Antibody substitutions against an ACT domain-containing protein

The target is an ACT domain-containing protein from Nitrososphaerota.

Target sequence: MSRRRLLVRLSNSYEAVLKLLLFAKQGRISLRELHLKSDDDEISAEMVVEAPPEKVDWFVKKASGSPIVIECRSLE

Starting antibody Fv, numbered sequentially along each chain: VH: QVQLVQSGAEVKKPGSSVKVSCKASGGSFNDYFIIWVRQAPGQGLEWMGRILPYYGATNYAQKFQGRVTITADKSTTTAYMELSSLRSEDTAVYYCARSGSFENSLVMADWGQGTLVTVSS VL: DIQMTQSPSTLSASVGDRVTITCRASQSIYSKLAWYQQKPGKAPKLLIYKASNLQSGVPSRFSGSGSGTEFTLTISSLQPDDFATYYCQQYLEIGVTFGQGTKLEIK

Co-folded model of the target and the binder:
């Protein structure tokens, strides 16, 4: 178990945020913090998660493969 | 300084496949997208897809979905683009590029030299 | 698809001239626009991103402006090295598209 910070850029839609959360639920990722900011063209999310490194890697790969997720990266 | 070196030109028959390589050196490979773009003779640029090498995550343009496969080998810092079921209209120069920073991950900051693929019977 | 239309298709100019190239998007792309320079036989080179931010190593005579649907690339004093084809690119979301190009030729 490690605490990881993720930076996510999403299409500007509620559907993108919902899908991001569904991926976290599917991966059984413990979500500690979620900070969302919307501007005219994108939603940015900063996530603090707690999970084994392999589950975090799975989540980043899953999210990054979705057409409504512009980018998802693990910081640190 | 990032350098992207692509494999050499290829001549292919319709219905076959081509696999173009893109070796990165002089910079980070894992944390930036490798993007594939093509340019038919005398034409503009066309985005094909991208990969984030550390995770193996890919996105493909709808036009190429089902025909293109993009992969990466982290140990050799090399990305690959394979295009199957080739047609004459696939004749083009194929470029790889490395993305910009996080905010600009759909922008092509550094480019390979290009690989000419000619499809003819 | 977001269509990108450049004007003019061809532009003739002399060294020292101020030139402007226009790019129009079929819908608002906010400031998600990049400009590239391409010389014959060479790969494109990124000049400008986010409509107005100059890429590292690009001469300051290049500048970009605009937002929404209309964008311009300006070269304040044309140099011999600037004769090339210029492309705009929208990157609002995955599925980026390019303009058809503007060829800048020596007069």
């Amino acid at each position: 178990m490690s605490r990881r910070r993720l930076l996510v850029r999403l299409s500007n839609s509620y559907e993108a945020v919902l899908k991001l959360l569904l991926f976290a639920k599917q991966g059984r990722i413990s979500l500690r913090e979620l900070h969302l900011k919307s501007d005219d063209d994108e939603i940015s999310a900063e996530m603090v998660v707690e999970a084994p490194p392999e589950k975090v890697d799975w989540f980043v790969k899953k999210a990054s493969g979705s057409p409504i997720v512009i980018e998802c990266r693990s910081l640190e | 300084q990032v350098q992207l070196v692509q494999s050499g030109a290829e001549v292919k028959k319709p219905g076959s496949s081509v696999k173009v390589s893109c070796k990165a050196s002089g910079g980070s490979f894992n944390d930036y997208f490798i993007i594939w773009v093509r340019q038919a003779p005398g034409q503009g640029l066309e985005w094909m897809g991208r990969i984030l090498p550390y995770y193996g995550a890919t996105n493909y343009a709808q036009k190429f979905q089902g025909r293109v496969t993009i992969t990466a080998d982290k140990s050799t810092t090399t990305a690959y683009m394979e295009l199957s079921s080739l047609r004459s209209e696939d004749t083009a120069v194929y470029y790889c590029a490395r993305s910009g920073s996080f905010e600009n991950s759909l922008v092509m900051a550094d480019w390979g030299q290009g690989t000419l693929v000619t499809v003819s019977s | 698809d977001i269509q990108m239309t450049q004007s003019p298709s061809t532009l003739s100019a002399s060294v020292g001239d101020r030139v402007t190239i226009t790019c129009r998007a079929s819908q608002s792309i906010y400031s998600k626009l990049a400009w590239y320079q391409q010389k014959p036989g060479k790969a494109p080179k990124l000049l400008i991103y986010k409509a107005s931010n100059l890429q590292s190593g690009v001469p300051s005579r290049f500048s970009g402006s605009g937002s929404g649907t209309e964008f311009t690339l300006t070269i304040s004093s044309l140099q011999p090295d600037d004769f090339a084809t210029y492309y705009c690119q929208q990157y609002l979301e995955i599925g980026v598209t390019f303009g058809q190009g503007t060829k800048l030729e020596i007069k």

Every structure and binding outcome here comes from computation, with nothing measured in a laboratory.

Round 1. Writing H: and L: for the antibody's heavy and light chains, and leaving target residues unprefixed, what does L:E93→Q + L:I94→V in CDR-L3 do to the starting design?

Result: The pair makes a better predicted binder and becomes the reference, the design on which further substitutions are made. L:E93 only grazes S11, whereas the neutral L:Q93 hydrogen-bonds to it. The smaller L:V94 still rests against P67, though H:N59 loses its hydrogen bond to the S64 backbone. Either substitution could account for the gain.

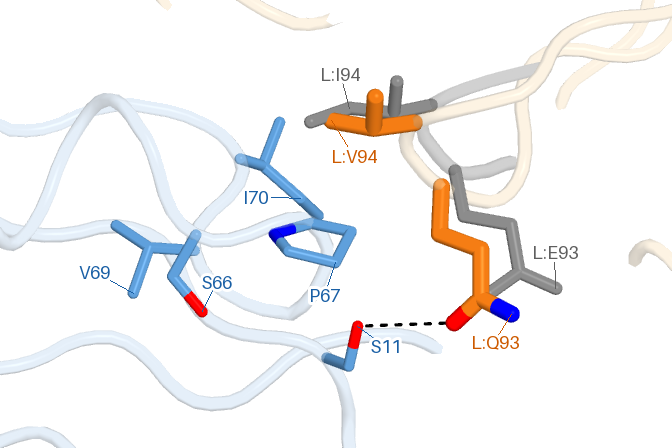
L:E93→Q + L:I94→V near S11, P67 and I70, with old side chains in gray, new ones in orange and target residues in blue. Each close-up shows one of several predicted models, with close polar atoms joined by dashes; the text counts only contacts that most of the models share.

Round 2. What comes of adding a positive charge to CDR-L1 with L:S31→K?

Result: Predicted binding is about the same, and the reference keeps serine. Neither side chain makes a lasting contact with the target, which probably explains the indifference.

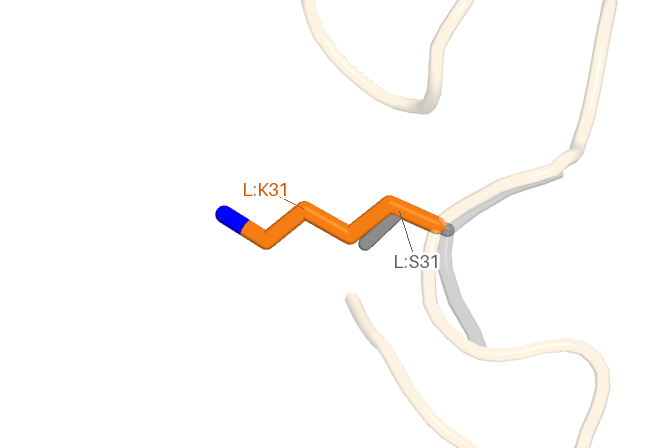
L:S31→K, with no target residue near enough to draw.

Round 3. Suppose CDR-H3 gives up one aromatic ring and acquires another, through H:F102→N + H:S105→F. What follows?

Result: This is a far poorer predicted binder, and both substitutions are dropped. In the reference, H:F102 lies against R73, while its backbone and H:S105 both hydrogen-bond to R9. The variant cannot be placed reliably on the target. Losing the ring, crowding a small polar site, or both could be responsible.

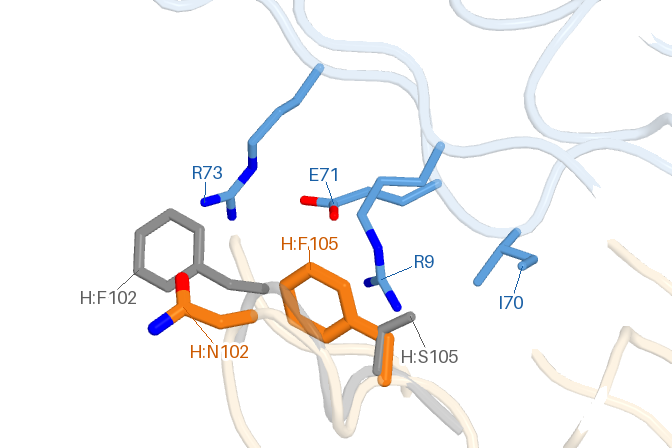
H:F102→N + H:S105→F beside R9, I70, E71 and R73.

Round 4. How does the design respond to one extra hydroxyl in CDR-H1, from H:F33→Y?

Result: It becomes a poorer predicted binder, so phenylalanine stays. H:F33 only brushes I70 and E71, and tyrosine sits more firmly against E71. However, L:Q93 loses its hydrogen bond to S11 and L:V94 its packing against P67, suggesting that a local gain can disturb the fit elsewhere.

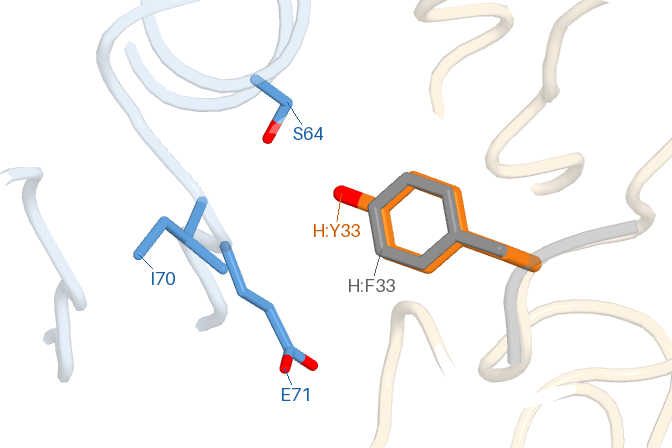
H:F33→Y beside S64, I70 and E71.

Round 5. What happens when L:G95→E puts an acidic side chain into CDR-L3?

Result: A better predicted binder emerges and takes over as the reference. Neither residue touches the target consistently. The neighbouring L:V94 gains packing against I70, while the bond from L:Q93 to S11 disappears. Replacing a flexible glycine may settle the loop into a more useful shape, and the S11 bond appears dispensable.

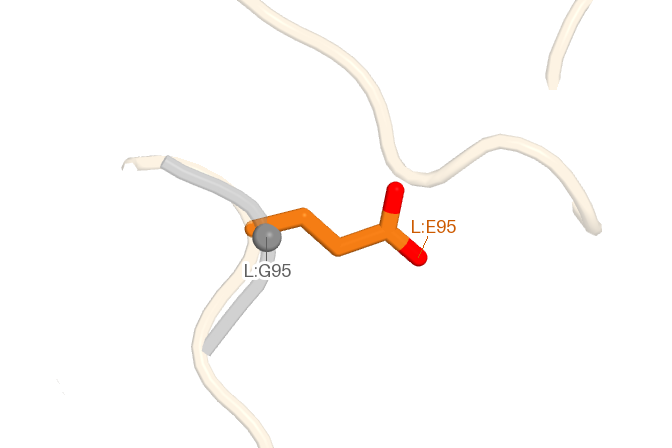
L:G95→E, with no target residue within drawing range.

Round 6. With that glutamate in place, what is the effect of restoring the original residue next door, L:V94→I?

Result: The reversal gives a poorer predicted binder, and valine is retained. Both side chains lie against P67 and I70, but with isoleucine, L:L92 no longer packs against D41. The extra carbon may displace the loop. This comparison isolates a preference for valine, at least in the present background.

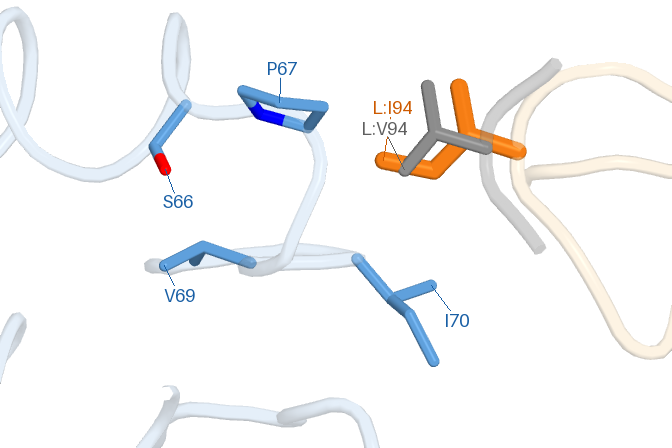
L:V94→I beside S66, P67, V69 and I70.

Round 7. How do two larger side chains in CDR-H2, H:T58→L + H:N59→Y, fare?

Result: They yield a poorer predicted binder and are set aside. H:58 stays at the fringe of the interface. H:N59, which in this reference hydrogen-bonds to the backbone of S64 and G65, gives way to a ring lying across G65, S66 and P67. New hydrogen bonds link H:D31 to R73 and H:Y55 to S74, but packing is lost between H:Y55 and K61, H:A57 and S64, and L:V94 and P67. The added bulk may shift the antibody along the target's helix.

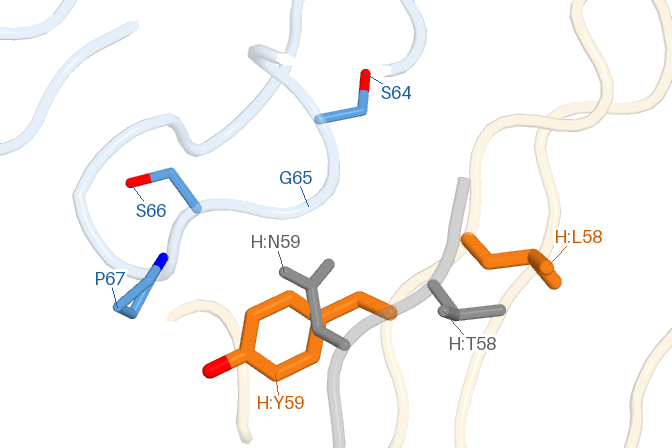
H:T58→L + H:N59→Y beside S64, G65, S66 and P67.

Round 8. What if threonine enters both CDR-H3 and CDR-L3, as H:F102→T + L:V94→T?

Result: The design is a much poorer predicted binder, and the reference stands. The substitutions remove the ring that meets R73 and put a hydroxyl where valine meets the nonpolar P67 and I70. No dependable bound arrangement is found, and the two effects cannot be separated.

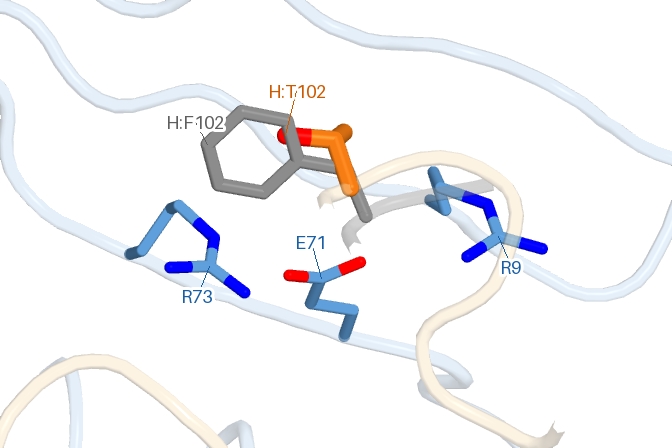
The H:F102→T substitution beside R9, E71 and R73.

Round 9. What would you expect from H:A57→Q, a longer, polar side chain in CDR-H2?

Result: It produces a far poorer predicted binder and is discarded. Alanine's methyl group tucks against K61 and S64 on the target's helix. With glutamine the antibody's placement becomes uncertain, plausibly because this close approach leaves little room.

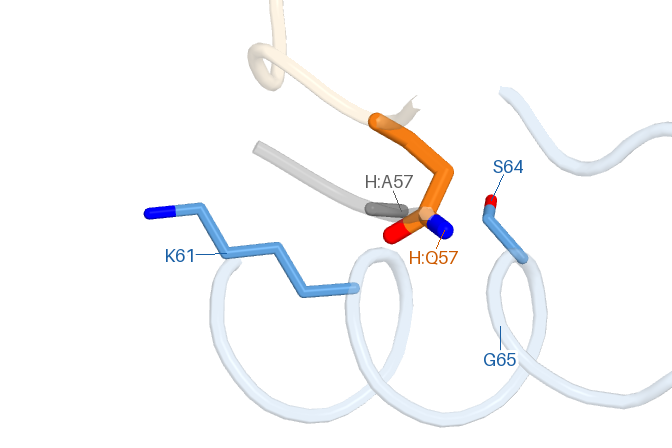
H:A57→Q beside K61, S64 and G65.

Round 10. Where does exchanging one ring for another in CDR-L3, L:Y91→H, lead?

Result: It leads to a better predicted binder, which is the new reference. Neither residue has a persistent contact with the target, so the contacts do not explain the improvement.

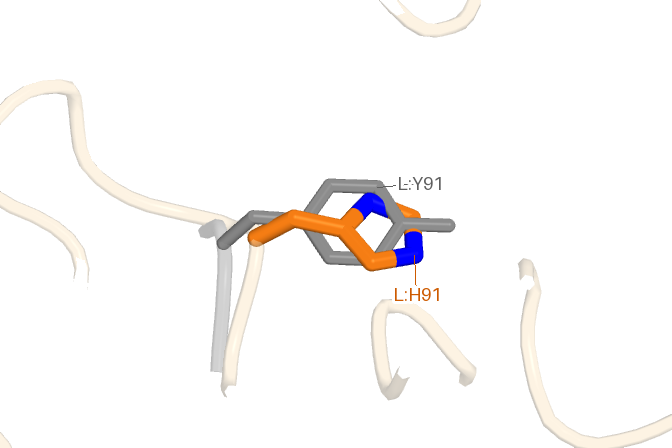
L:Y91→H, with no target residue close enough to appear.

Round 11. Now that CDR-L3 has changed, how does H:F33→Y perform?

Result: Again the variant is a poorer predicted binder, and it is not kept. As before, tyrosine turns a glancing contact with E71 into real packing. This time no lost contact accounts for the outcome, but phenylalanine is preferred in both backgrounds.

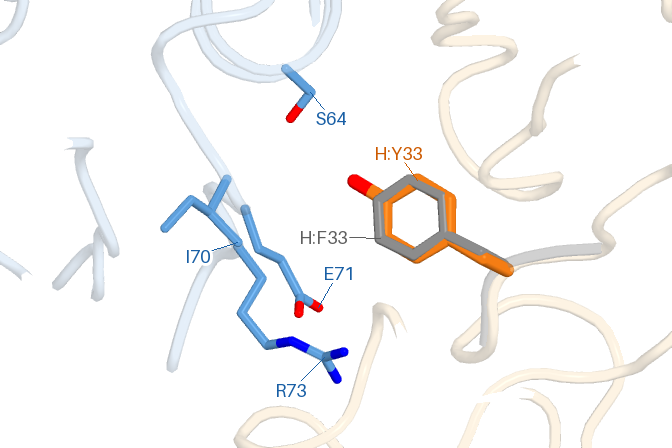
H:F33→Y among S64, I70, E71 and R73.

Round 12. What does trading an aromatic residue for a basic one, L:Y30→R, do in CDR-L1?

Result: The trade makes a far poorer predicted binder, so tyrosine remains. L:Y30 rests on the target's loop residues D40 and D41 and hydrogen-bonds to the D40 backbone. Arginine keeps the packing and forms salt bridges to both, but the backbone bond goes, as does the salt bridge from L:K32 to D41. The new charge may simply compete with a lysine already serving this acidic loop.

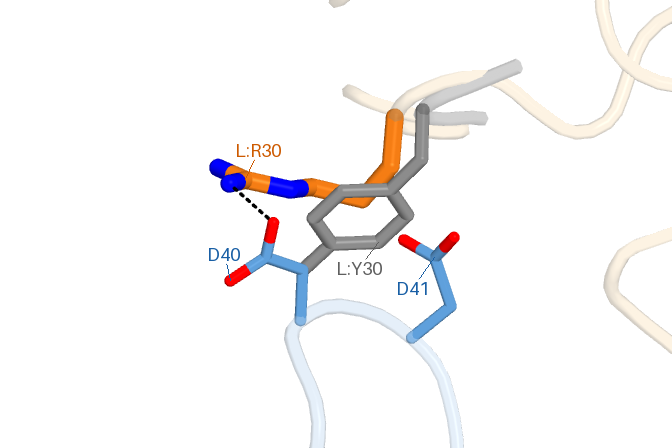
L:Y30→R beside D40 and D41.

Round 13. And what of another negative charge in CDR-L3, from L:V94→E?

Result: A much poorer predicted binder results, leaving the reference unchanged. Valine covers P67 and I70, whereas the glutamate variant has no convincing docked position. A carboxylate is probably costly to bury against that nonpolar patch.

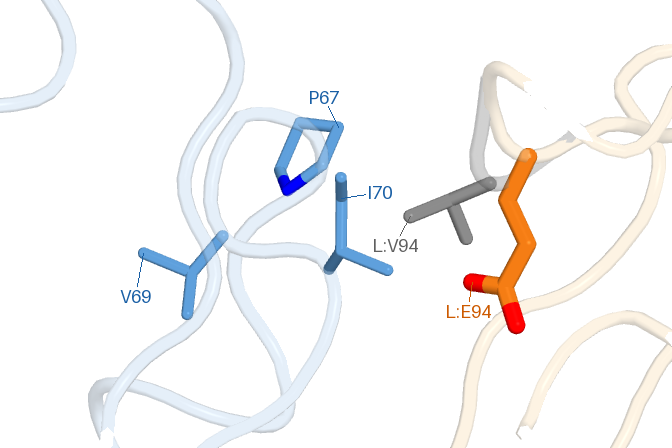
L:V94→E beside P67, V69 and I70.

Round 14. What happens if H:Y55→F takes a hydroxyl out of CDR-H2?

Result: This too is a far poorer predicted binder, and tyrosine is kept. H:Y55 lies along D57, V60 and K61 of the helix. Phenylalanine preserves the ring, yet the complex can no longer be modelled with confidence. The hydroxyl may suit these partly charged surroundings, although the reference shows no hydrogen bond that would explain so large an effect.

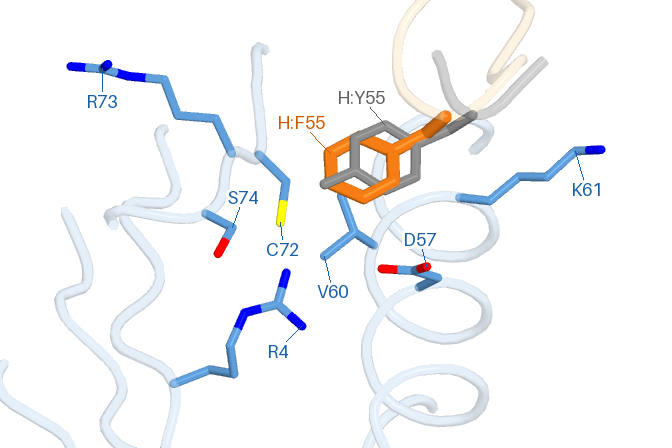
H:Y55→F among D57, V60, K61, R73 and S74.

Round 15. How does H:N59→T + H:M108→F, spanning CDR-H2 and CDR-H3, turn out?

Result: The combination is a better predicted binder and becomes the reference. Threonine keeps asparagine's hydrogen bond to the G65 backbone and adds packing against P67, while H:R50 gains a hydrogen bond to the V69 backbone. Neither residue at H:108 engages the target steadily. Threonine's hydroxyl and methyl seem well matched to this site, but an indirect contribution from H:F108 cannot be excluded.

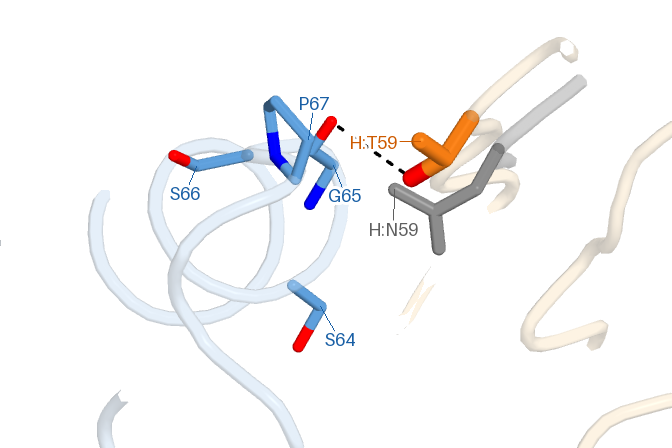
The H:N59→T substitution beside S64, G65, S66 and P67.

Round 16. What follows when two leucines, in CDR-H3 and CDR-L3, become beta-branched through H:L106→V + L:L92→I?

Result: The variant is a far poorer predicted binder, and both leucines stay. The shorter H:V106 hardly reaches I70, which leucine packs against. L:I92 still meets D41, and H:R50 gains a bond to the S64 backbone. Reduced coverage of I70 is the likeliest cause, though neither substitution is tested alone.

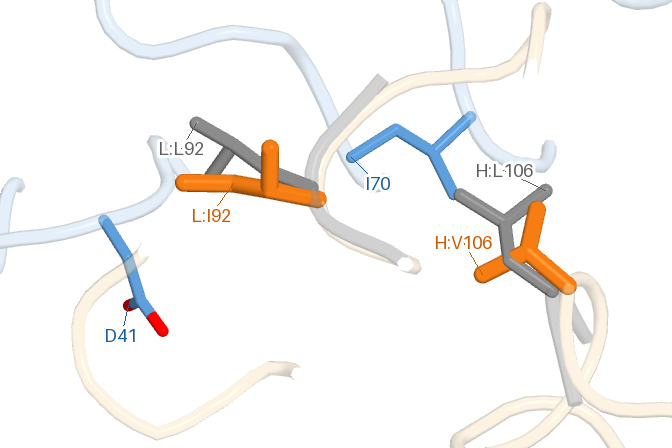
H:L106→V + L:L92→I with D41 and I70.

Round 17. What is the effect of replacing phenylalanines in CDR-H1 and CDR-H3 with H:F33→H + H:F102→L?

Result: Together they give a poorer predicted binder and are not adopted. Histidine loses the packing against E71 and only skims I70. Leucine preserves the backbone hydrogen bond to R9 but loses the ring's packing across the target's L7, R9, E71 and R73. The bond from H:S105 to E71 also disappears. A broad ring seems to cover these strands better, although histidine may share the blame.

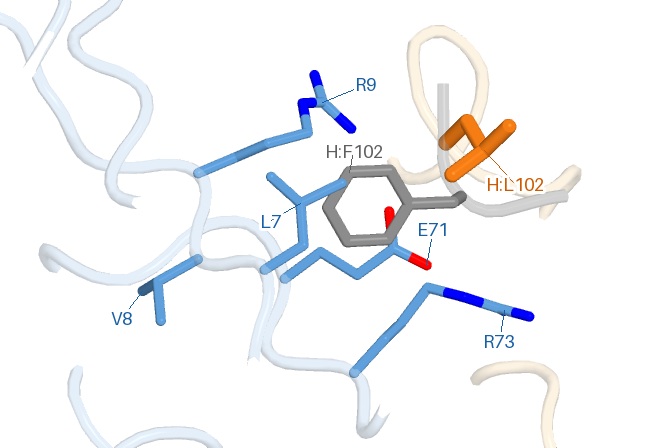
The H:F102→L substitution beside the target's L7, R9, E71 and R73.

The best design overall is the reference from round 15, a far better predicted binder than the start, with a confidently modelled interface. It carries H:N59→T + H:M108→F + L:Y91→H + L:E93→Q + L:I94→V + L:G95→E.

Final sequence: VH: QVQLVQSGAEVKKPGSSVKVSCKASGGSFNDYFIIWVRQAPGQGLEWMGRILPYYGATTYAQKFQGRVTITADKSTTTAYMELSSLRSEDTAVYYCARSGSFENSLVFADWGQGTLVTVSS VL: DIQMTQSPSTLSASVGDRVTITCRASQSIYSKLAWYQQKPGKAPKLLIYKASNLQSGVPSRFSGSGSGTEFTLTISSLQPDDFATYYCQQHLQVEVTFGQGTKLEIK

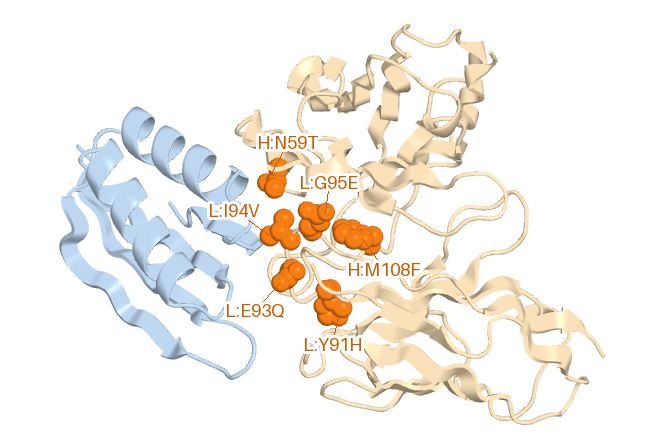
The whole final complex, with the target in pale blue, the antibody in pale orange and side chains that differ from the start as orange spheres.

So what does this target want from a binder? On its strands, the predictions favor a broad ring at H:102 over L7, R9, E71 and R73, a small polar H:S105 bonding to R9 and E71, and a leucine at H:106 long enough to reach I70, although all three lessons come from paired substitutions. At H:33, beside E71, they prefer phenylalanine to tyrosine.

Along the helix and the stretch after it, they favor tyrosine at H:55, a small residue at H:57 and a compact hydrogen-bonding residue at H:59, with H:R50 holding the backbone of V69 and I70. The P67 and I70 patch is best served by a small nonpolar valine at L:94. The acidic loop from D40 to E42 is met by L:Y30, L:L92 and the positive charge of L:K32. L:H91 and L:E95 are favored too, despite making no steady target contact.

The predictions argue against bulk beside the helix, negative charge at L:94, arginine at L:30, removing the H:Y55 hydroxyl and shrinking the nonpolar side chains that cover the strands. They also favor judging the whole interface, since a new contact in one place often comes with a loss in another.